Client: How does a small binder hold a site where oily and aromatic side chains lie among acidic ones? The greasy groups need covering, while the charges need partners or access to water. My target is a DUF1642 domain-containing protein from Limosilactobacillus, possibly a single domain of it.

Target sequence: MKIKEAIEIINGTTSTVSAEETNDLLYIYHRNLKGDLKAYNDWFLEMPIDATNWDSICSDWDCLSNIEPRDLARVMDVIQQLLDTPVEERFPEKKYRLRWINDQGHYKNYLNLNSNGAWVFVDDEIDADIFAESGLEQLKKDNPRFAPAIDTMKEEVKDDE

Starting minibinder: SEVDAYDADRAELERFLADRFRRAGRRSRGRKLSLADIRELARLVADVVLAPPEPGYEMLVPR

The two are predicted to dock like this:
């Protein structure tokens, strides 16, 4: 389970709680009586997004009566699923281009894998294949002699902005 | 194993939940739950997990 998915599940399936991530902390808030946005410092659970056990979670039970037991059960279930998820899998998979050579204008700077399974060079970033990290790991397993080159050529595709 | 786990050990689910509440309670910012509070909270949550949704609470909306 990803952190963003956990937030969407909590916010979409509960009426007395809400979730958000800020500064690498997952916060669980109780909602006001109208189900609107949290009040400042109105969280009752604080979890590091890289937590590996329940001992890393901080609680605040002062307003527990504002939380329906069903919503708390949902939160507990989602947190347990996150803790059971390897930390690296909690985030969007990194994506890469394979840059074979430095850009010299319209040189074939990137390495693509075509539909026939052949490696081909392409000129420009816009034409370059985007590989998910798991896809590159599989290619390295299937092509162990090429694995060091893949690691050297991979150039992370940043999220827009 | 949903049905068999439910029939076999409701007490196991309550211990599981109480353990998680206790662990999170170690790092409490606000009031700390007593052992009795933790057990009651675990029981209330287990009741919800093991029971179908209550059909009547939508009908209890005040006018």
């Amino acid at each position: 389970m990803k952190i963003k998915e956990a937030i969407e599940i909590i916010n979409g399936t509960t009426s007395t709680v809400s979730a958000e991530e800020t500064n690498d902390l997952l916060y669980i808030y109780h909602r006001n009586l109208k189900g609107d946005l949290k009040a400042y410092n109105d969280w009752f659970l604080e979890m590091p997004i890289d937590a590996t056990n329940w001992d890393s979670i901080c609680s605040d039970w002062d307003c527990l009566s504002n939380i329906e037991p069903r919503d708390l059960a949902r939160v507990m279930d989602v947190i347990q699923q996150l803790l059971d998820t390897p930390v690296e899998e909690r985030f969007p998979e990194k994506k890469y281009r394979l840059r074979w050579i430095n850009d010299q204008g319209h040189y074939k700077n990137y390495l693509n894998l075509n539909s026939n399974g052949a490696w081909v060079f392409v000129d420009d970033e816009i034409d370059a294949d985007i590989f998910a990290e798991s896809g590159l790991e599989q290619l390295k397993k299937d092509n162990p002699r090429f694995a060091p080159a893949i690691d050297t050529m991979k150039e992370e595709v940043k999220d827009d902005e | 194993s949903e049905v068999d786990a439910y029939d076999a050990d409701r007490a196991e689910l309550e211990r599981f939940l109480a353990d998680r509440f206790r662990r999170a309670g170690r790092r409490s910012r606000g009031r700390k739950l007593s052992l009795a509070d933790i057990r009651e909270l675990a029981r209330l949550v287990a009741d919800v997990v093991l029971a179908p949704p209550e059909p009547g609470y939508e009908m209890l909306v005040p006018r």

Consultant: All the structures and binding effects here are predictions, and none is a measurement. In the starting model, the binder's first helix lies against target Trp54, Trp61, Leu72 and Met76. An arginine-rich loop follows, meeting target Ser59, Asp60 and Asp62, and the second helix covers target Pro69, Leu72 and Ala73. Each mutant is compared with the reference, the best design up to that point.

Client: What happens with F21P and A24N together in the first helix?

Consultant: The calculation disfavors the pair. In the reference, binder Phe21 rests against target Trp61, Leu72 and Met76, while binder Ala24 touches target Ile57. The mutant has no reliable placement. Proline removes an aromatic surface and may disrupt the helix, and asparagine brings a polar amide to an oily spot. Either could be responsible.

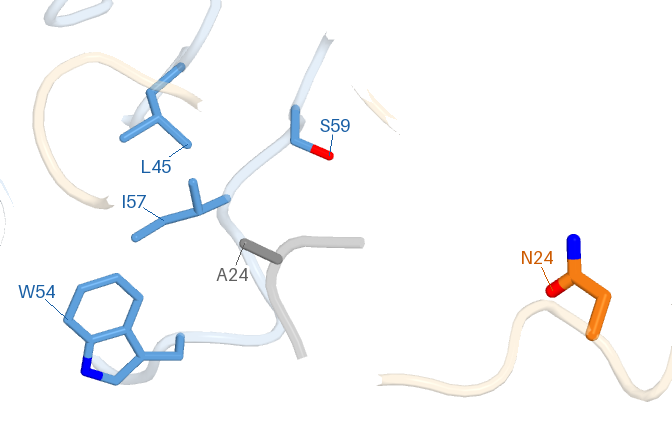
A24N overlaid on the reference pose near target Leu45, Trp54, Ile57 and Ser59, with the old side chain gray, the new one orange and target residues blue. Only one of the repeated predictions is pictured each time, with dashes for its possible hydrogen bonds; only those that persist from model to model count as bonds in the text.

Client: And Y57F, in the binder's tail?

Consultant: Predicted binding is essentially unchanged. Binder Tyr57 has no lasting contact, whereas phenylalanine lies against target Arg70, and neighboring tail residues reach target Arg74, Asp77 and Ile9. Extra contacts evidently need not bring an advantage, and the starting design remains the reference.

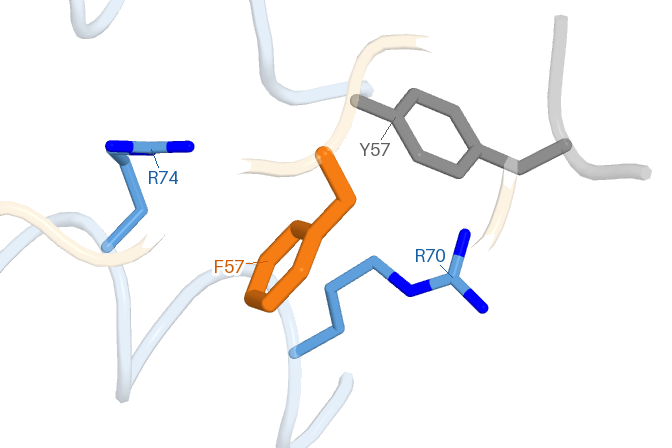
Y57F beside target Arg70 and Arg74, with the old binder overlaid on the new pose.

Client: How about S28L in the central loop with P53W in the tail?

Consultant: Predicted binding is reduced. Binder Ser28 only grazes target Ser59, binder Pro53 has no persistent partner, and the mutant cannot be placed with confidence. The contacts do not explain this loss, though either larger side chain might alter the shape of its loop.

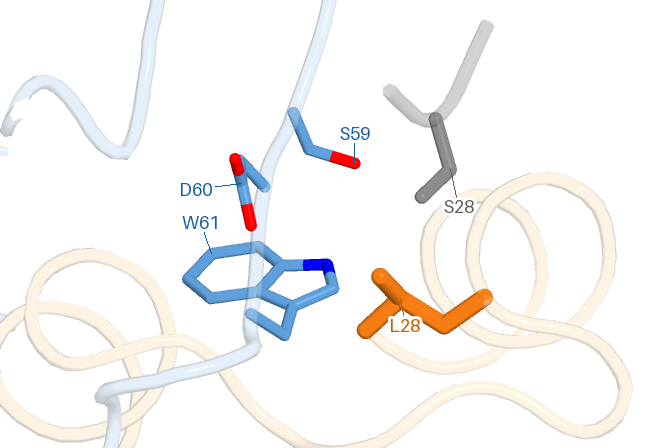
S28L overlaid on the reference pose near target Ser59, Asp60 and Trp61.

Client: What do L33Y and V45A do together?

Consultant: This mutant is disfavored by the calculation. Binder Leu33, in the central loop, leans on target Trp61, and binder Val45, in the second helix, covers target Leu72 and Ala73. No dependable pose emerges with the substitutions. Tyrosine may be too bulky or alanine too small, and the pair cannot tell us which matters.

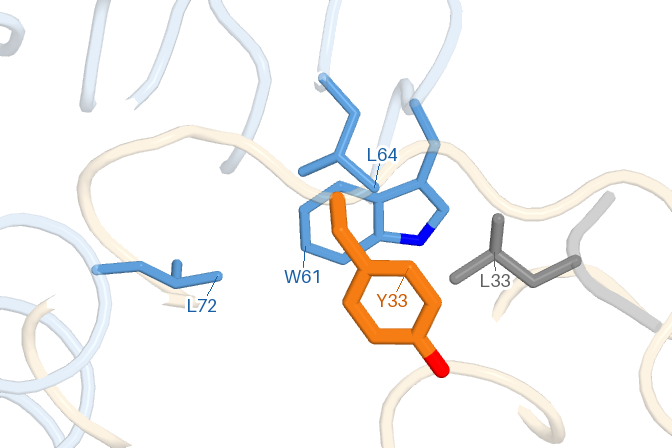
L33Y overlaid on the reference pose near target Trp61, Leu64 and Leu72.

Client: What about G30S in the central loop?

Consultant: It reduces predicted binding. Binder Gly30 just brushes target Ser59, Asp60 and Asp62, yet with serine the binding mode becomes uncertain. Glycine can adopt backbone angles that strain other residues, so I infer that it may help this loop turn.

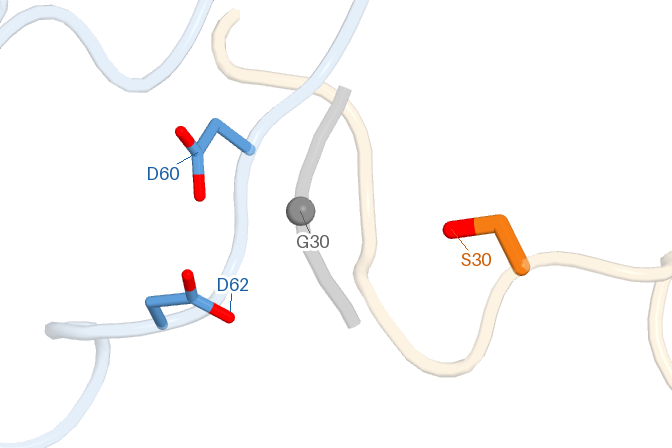
G30S overlaid on the reference pose near target Asp60 and Asp62.

Client: How does V45Y fare in the second helix?

Consultant: It leaves predicted binding about the same. Binder Val45 sits on target Leu72 and Ala73, while tyrosine meets target Pro69 and Arg70 in a different pose. The ring appears to trade one patch for another without profit, so valine stays.

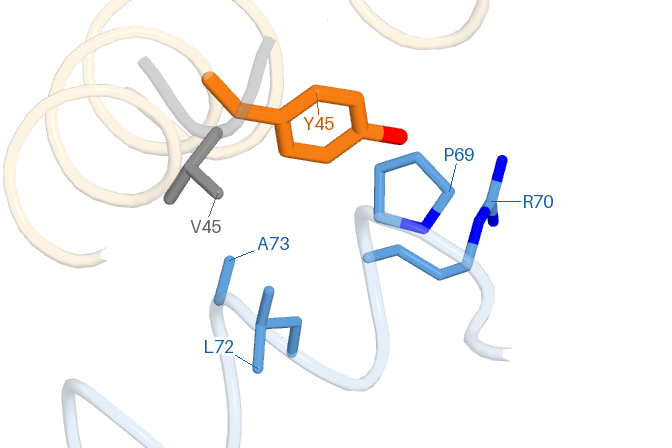
V45Y with target Pro69, Arg70, Leu72 and Ala73.

Client: And R29V, back in the central loop?

Consultant: The calculation disfavors it. Binder Arg29 forms a salt bridge with target Asp60, lies against target Trp43, and hydrogen-bonds to the backbone of target Asn41 and Trp43. Its own backbone pairs with that of target Ser59. Valine has neither the reach nor the charged, hydrogen-donating tip, which plausibly explains why the mutant finds no convincing pose.

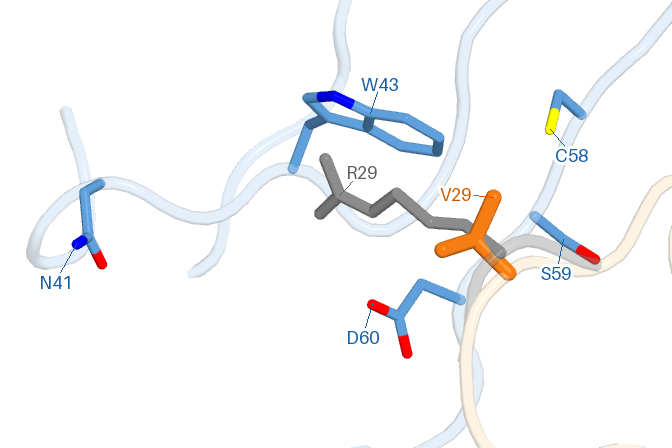
R29V with target Asn41, Trp43, Cys58, Ser59 and Asp60.

Client: What does P53Y do in the tail?

Consultant: Predicted binding is reduced. Binder Pro53 has no stable hold on the target, but the tyrosine mutant's placement is unreliable, so lost contacts offer no explanation. Proline may restrain the tail usefully, an inference that also fits the earlier mutant containing P53W.

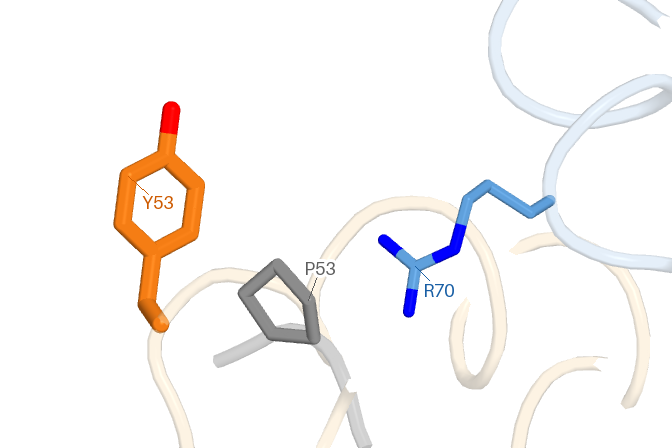
P53Y overlaid on the reference pose near target Arg70.

Client: How about R26L, toward the end of the first helix?

Consultant: That substitution is disfavored by the calculation. Binder Arg26 makes a salt bridge with target Asp55, and with leucine the model settles on no trustworthy arrangement. Removing a positive charge beside this acidic stretch is a likely cause.

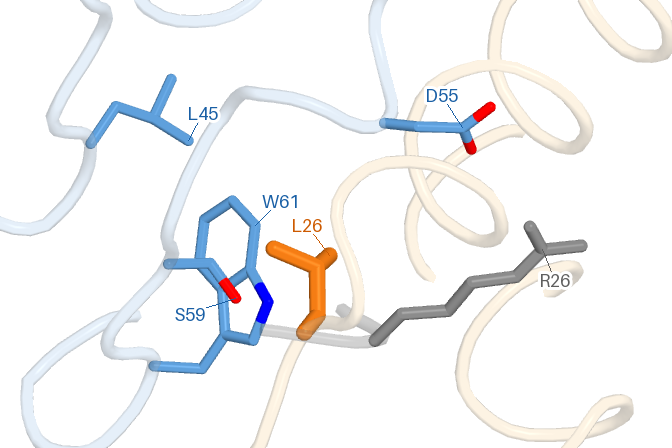
R26L overlaid on the reference pose near target Leu45, Asp55, Ser59 and Trp61.

Client: What comes of A24I in the same helix?

Consultant: Predicted binding is improved. Binder Ala24 touches target Ile57 and makes a backbone hydrogen bond to target Ser59. Isoleucine reaches target Leu45, Trp54, Ile57, Ser59 and Met76, although binder Phe16 loses touch with target Gln80. The branched hydrocarbon seems to fill an oily hollow that alanine leaves partly empty. This mutant becomes the reference.

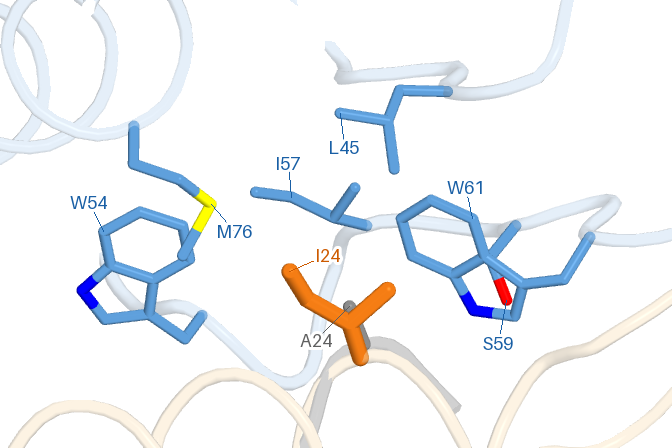
A24I among target Leu45, Trp54, Ile57, Ser59, Trp61 and Met76.

Client: On that background, what about R29W with L33I in the central loop?

Consultant: Predicted binding is sharply reduced. The reference pairs binder Arg29 with target Asp60 and binder Leu33 with target Trp61, while the mutant has no credible pose. Tryptophan cannot make the salt bridge, echoing R29V, but isoleucine's different branching may also contribute.

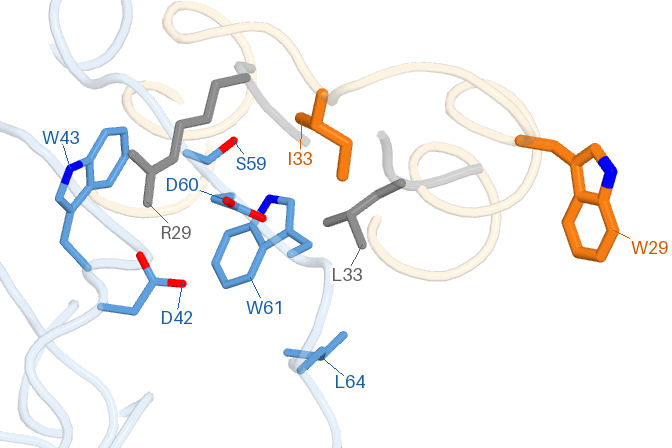
R29W and L33I overlaid on the reference pose near target Trp43, Asp60, Trp61 and Leu64.

Client: And R20Y in the first helix?

Consultant: The calculation strongly disfavors it. Binder Arg20 lies along target Trp54 and Met76 and hydrogen-bonds to target Gln80. With tyrosine, the binder's position is uncertain. Arginine combines a flexible hydrocarbon stem with a polar tip, and a rigid ring probably cannot serve both purposes here.

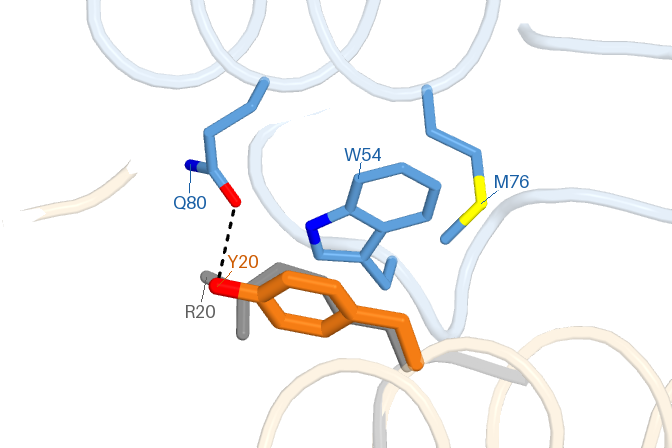
R20Y with target Trp54, Met76 and Gln80.

Client: What happens with P55E and E58Q in the tail?

Consultant: The pair is favored by the calculation. Binder position 55 has no steady partner before or after. Binder Gln58 gains a backbone hydrogen bond to target Arg74, which binder Leu60 now touches too. Binder Phe16 regains target Gln80, and binder Ile24 picks up target Trp61 while leaving Leu45, Ser59 and Met76. The tail may sit better, but Y57F gives a similar hydrogen bond without benefit, so the cause is unclear. Neither substitution can take sole credit, and both enter the reference.

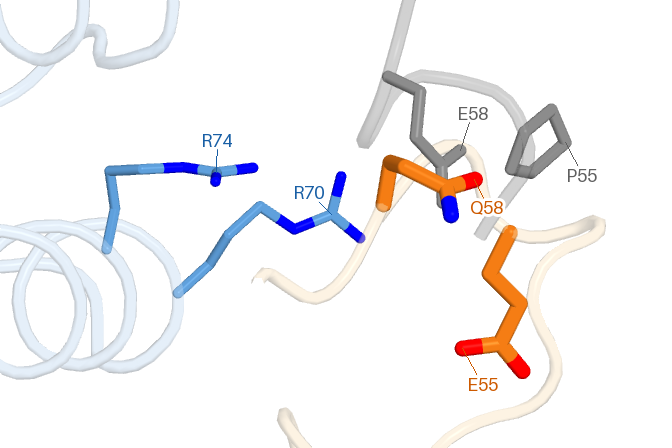
E58Q and P55E with target Arg70 and Arg74, the old binder overlaid on the new pose.

Client: How does R20Y behave in this updated reference?

Consultant: Predicted binding is again greatly reduced. Binder Arg20 still spans target Trp54, Met76 and Gln80, and tyrosine again yields no reliable complex. The altered tail does not make up for the arginine.

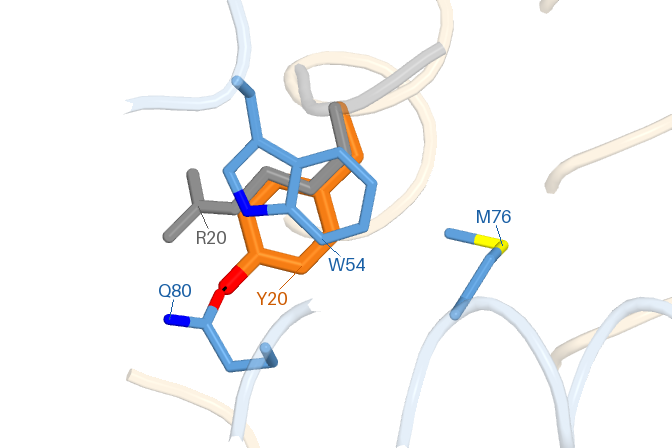
R20Y in the updated reference, with target Trp54, Met76 and Gln80.

Client: What about L33F in the central loop?

Consultant: It is heavily disfavored by the calculation. Binder Leu33 rests on target Trp61, whereas the phenylalanine mutant cannot be confidently positioned. An aromatic ring next to tryptophan can be attractive, but it needs room and a suitable angle. Those may be lacking here, which would also fit the mutant containing L33Y.

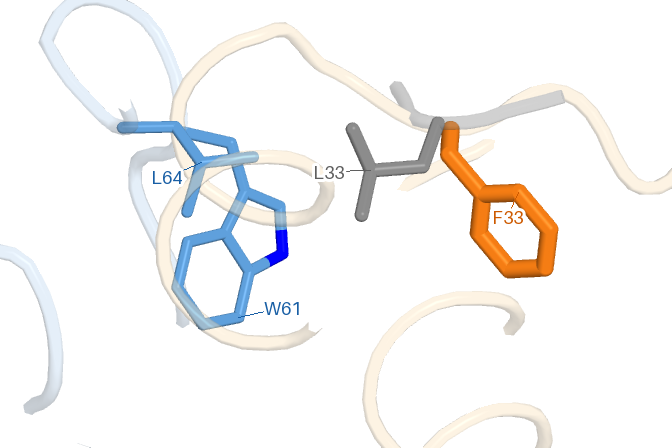
L33F overlaid on the reference pose near target Trp61 and Leu64.

Client: And I24M in the first helix with L44Y in the second?

Consultant: Together they reduce predicted binding. Methionine keeps binder Ile24's contacts with target Trp54, Ile57, Trp61 and Ser59, and adds target Leu45 and Met76. Binder position 44 skims target Pro69 as either residue, while binder Val45 loses target Leu72. Methionine's flexibility may carry a cost, or tyrosine may shift the second helix. The two effects cannot be separated.

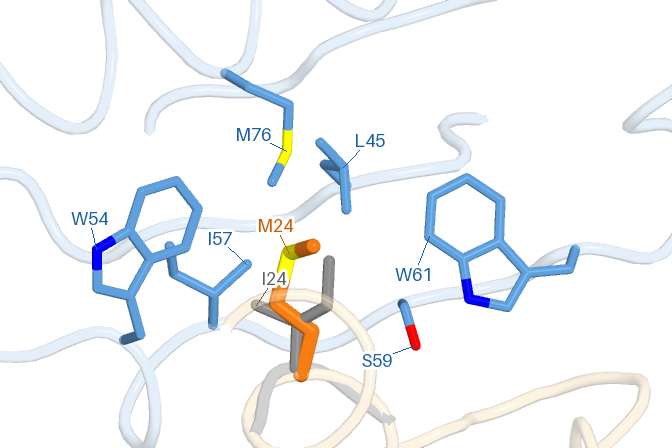
I24M among target Leu45, Trp54, Ile57, Ser59, Trp61 and Met76.

Client: What does L33P do in the central loop?

Consultant: The calculation favors it. Like leucine, proline rests on target Trp61. Binder Phe21 gains target Leu64, and binder Ile24 exchanges target Trp61 for Ser59. Binder Arg27 moves from target Ser56 to Ile57, and binder Arg31 loses a backbone hydrogen bond to target Asp62. My inference is that the compact ring stiffens the loop while preserving a nonpolar contact, without the bulk of an aromatic side chain. Pro33 joins the reference.

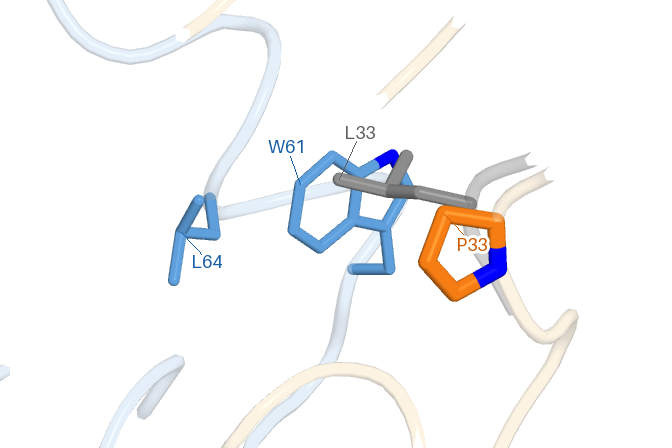
L33P beside target Trp61 and Leu64.

Client: How about L44Q in the second helix?

Consultant: Predicted binding is practically unchanged. Leucine and glutamine both make only glancing contact with target Pro69, so this binder position seems peripheral enough to accept a polar group. The reference keeps leucine.

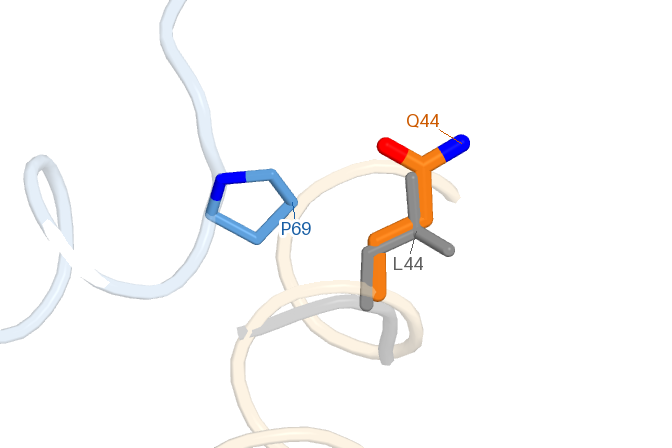
L44Q near target Pro69.

Client: Which design comes out best overall?

Consultant: The one carrying A24I, L33P, P55E and E58Q. Its predicted binding is greatly improved over the start, and its interface is modelled with confidence.

Final sequence: SEVDAYDADRAELERFLADRFRRIGRRSRGRKPSLADIRELARLVADVVLAPPEEGYQMLVPR

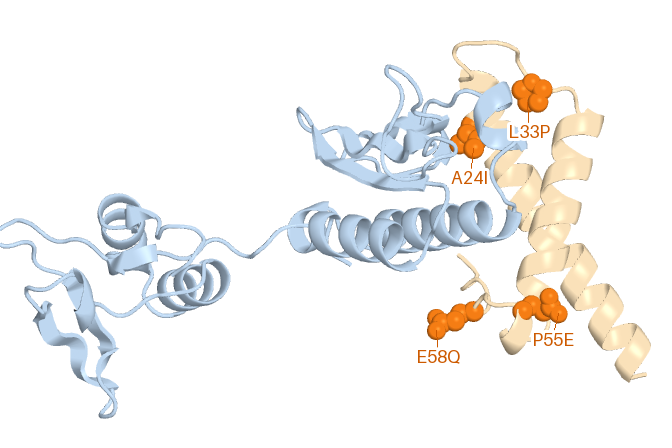
The whole final complex, with the target pale blue, the binder pale orange and side chains that differ from the start as orange spheres.

Client: So what does this target want from a binder?

Consultant: The predictions favor a close-fitting hydrophobic center bordered by arginines. Binder Ile24 supplies a branched side chain against target Trp54 and Ile57, and compact Pro33 meets target Trp61. Binder Phe21 covers target Trp61, Leu64, Leu72 and Met76, though its role is never tested alone. Binder Ile38, Leu41, Val45 and Val48 extend that nonpolar face along the second helix.

At the border, the predictions favor binder Arg20 bridging target Trp54, Met76 and Gln80, and binder Arg29 pairing with target Asp60 and the nearby backbone. Binder Arg23 and Arg31 form salt bridges with target Asp55 and Asp62 in the final model. Binder Arg26, Gly30 and Pro53 look worth keeping even without prominent contacts there, and the tail's Glu55 and Gln58 are supported only as a pair.

The calculation advises against hydrophobic replacements for binder Arg20, Arg26 or Arg29, and against aromatic rings at binder positions 33 and 53. It also gives no reason to pursue extra contacts for their own sake: what appears to count is a side chain whose shape and charge suit its patch of the target.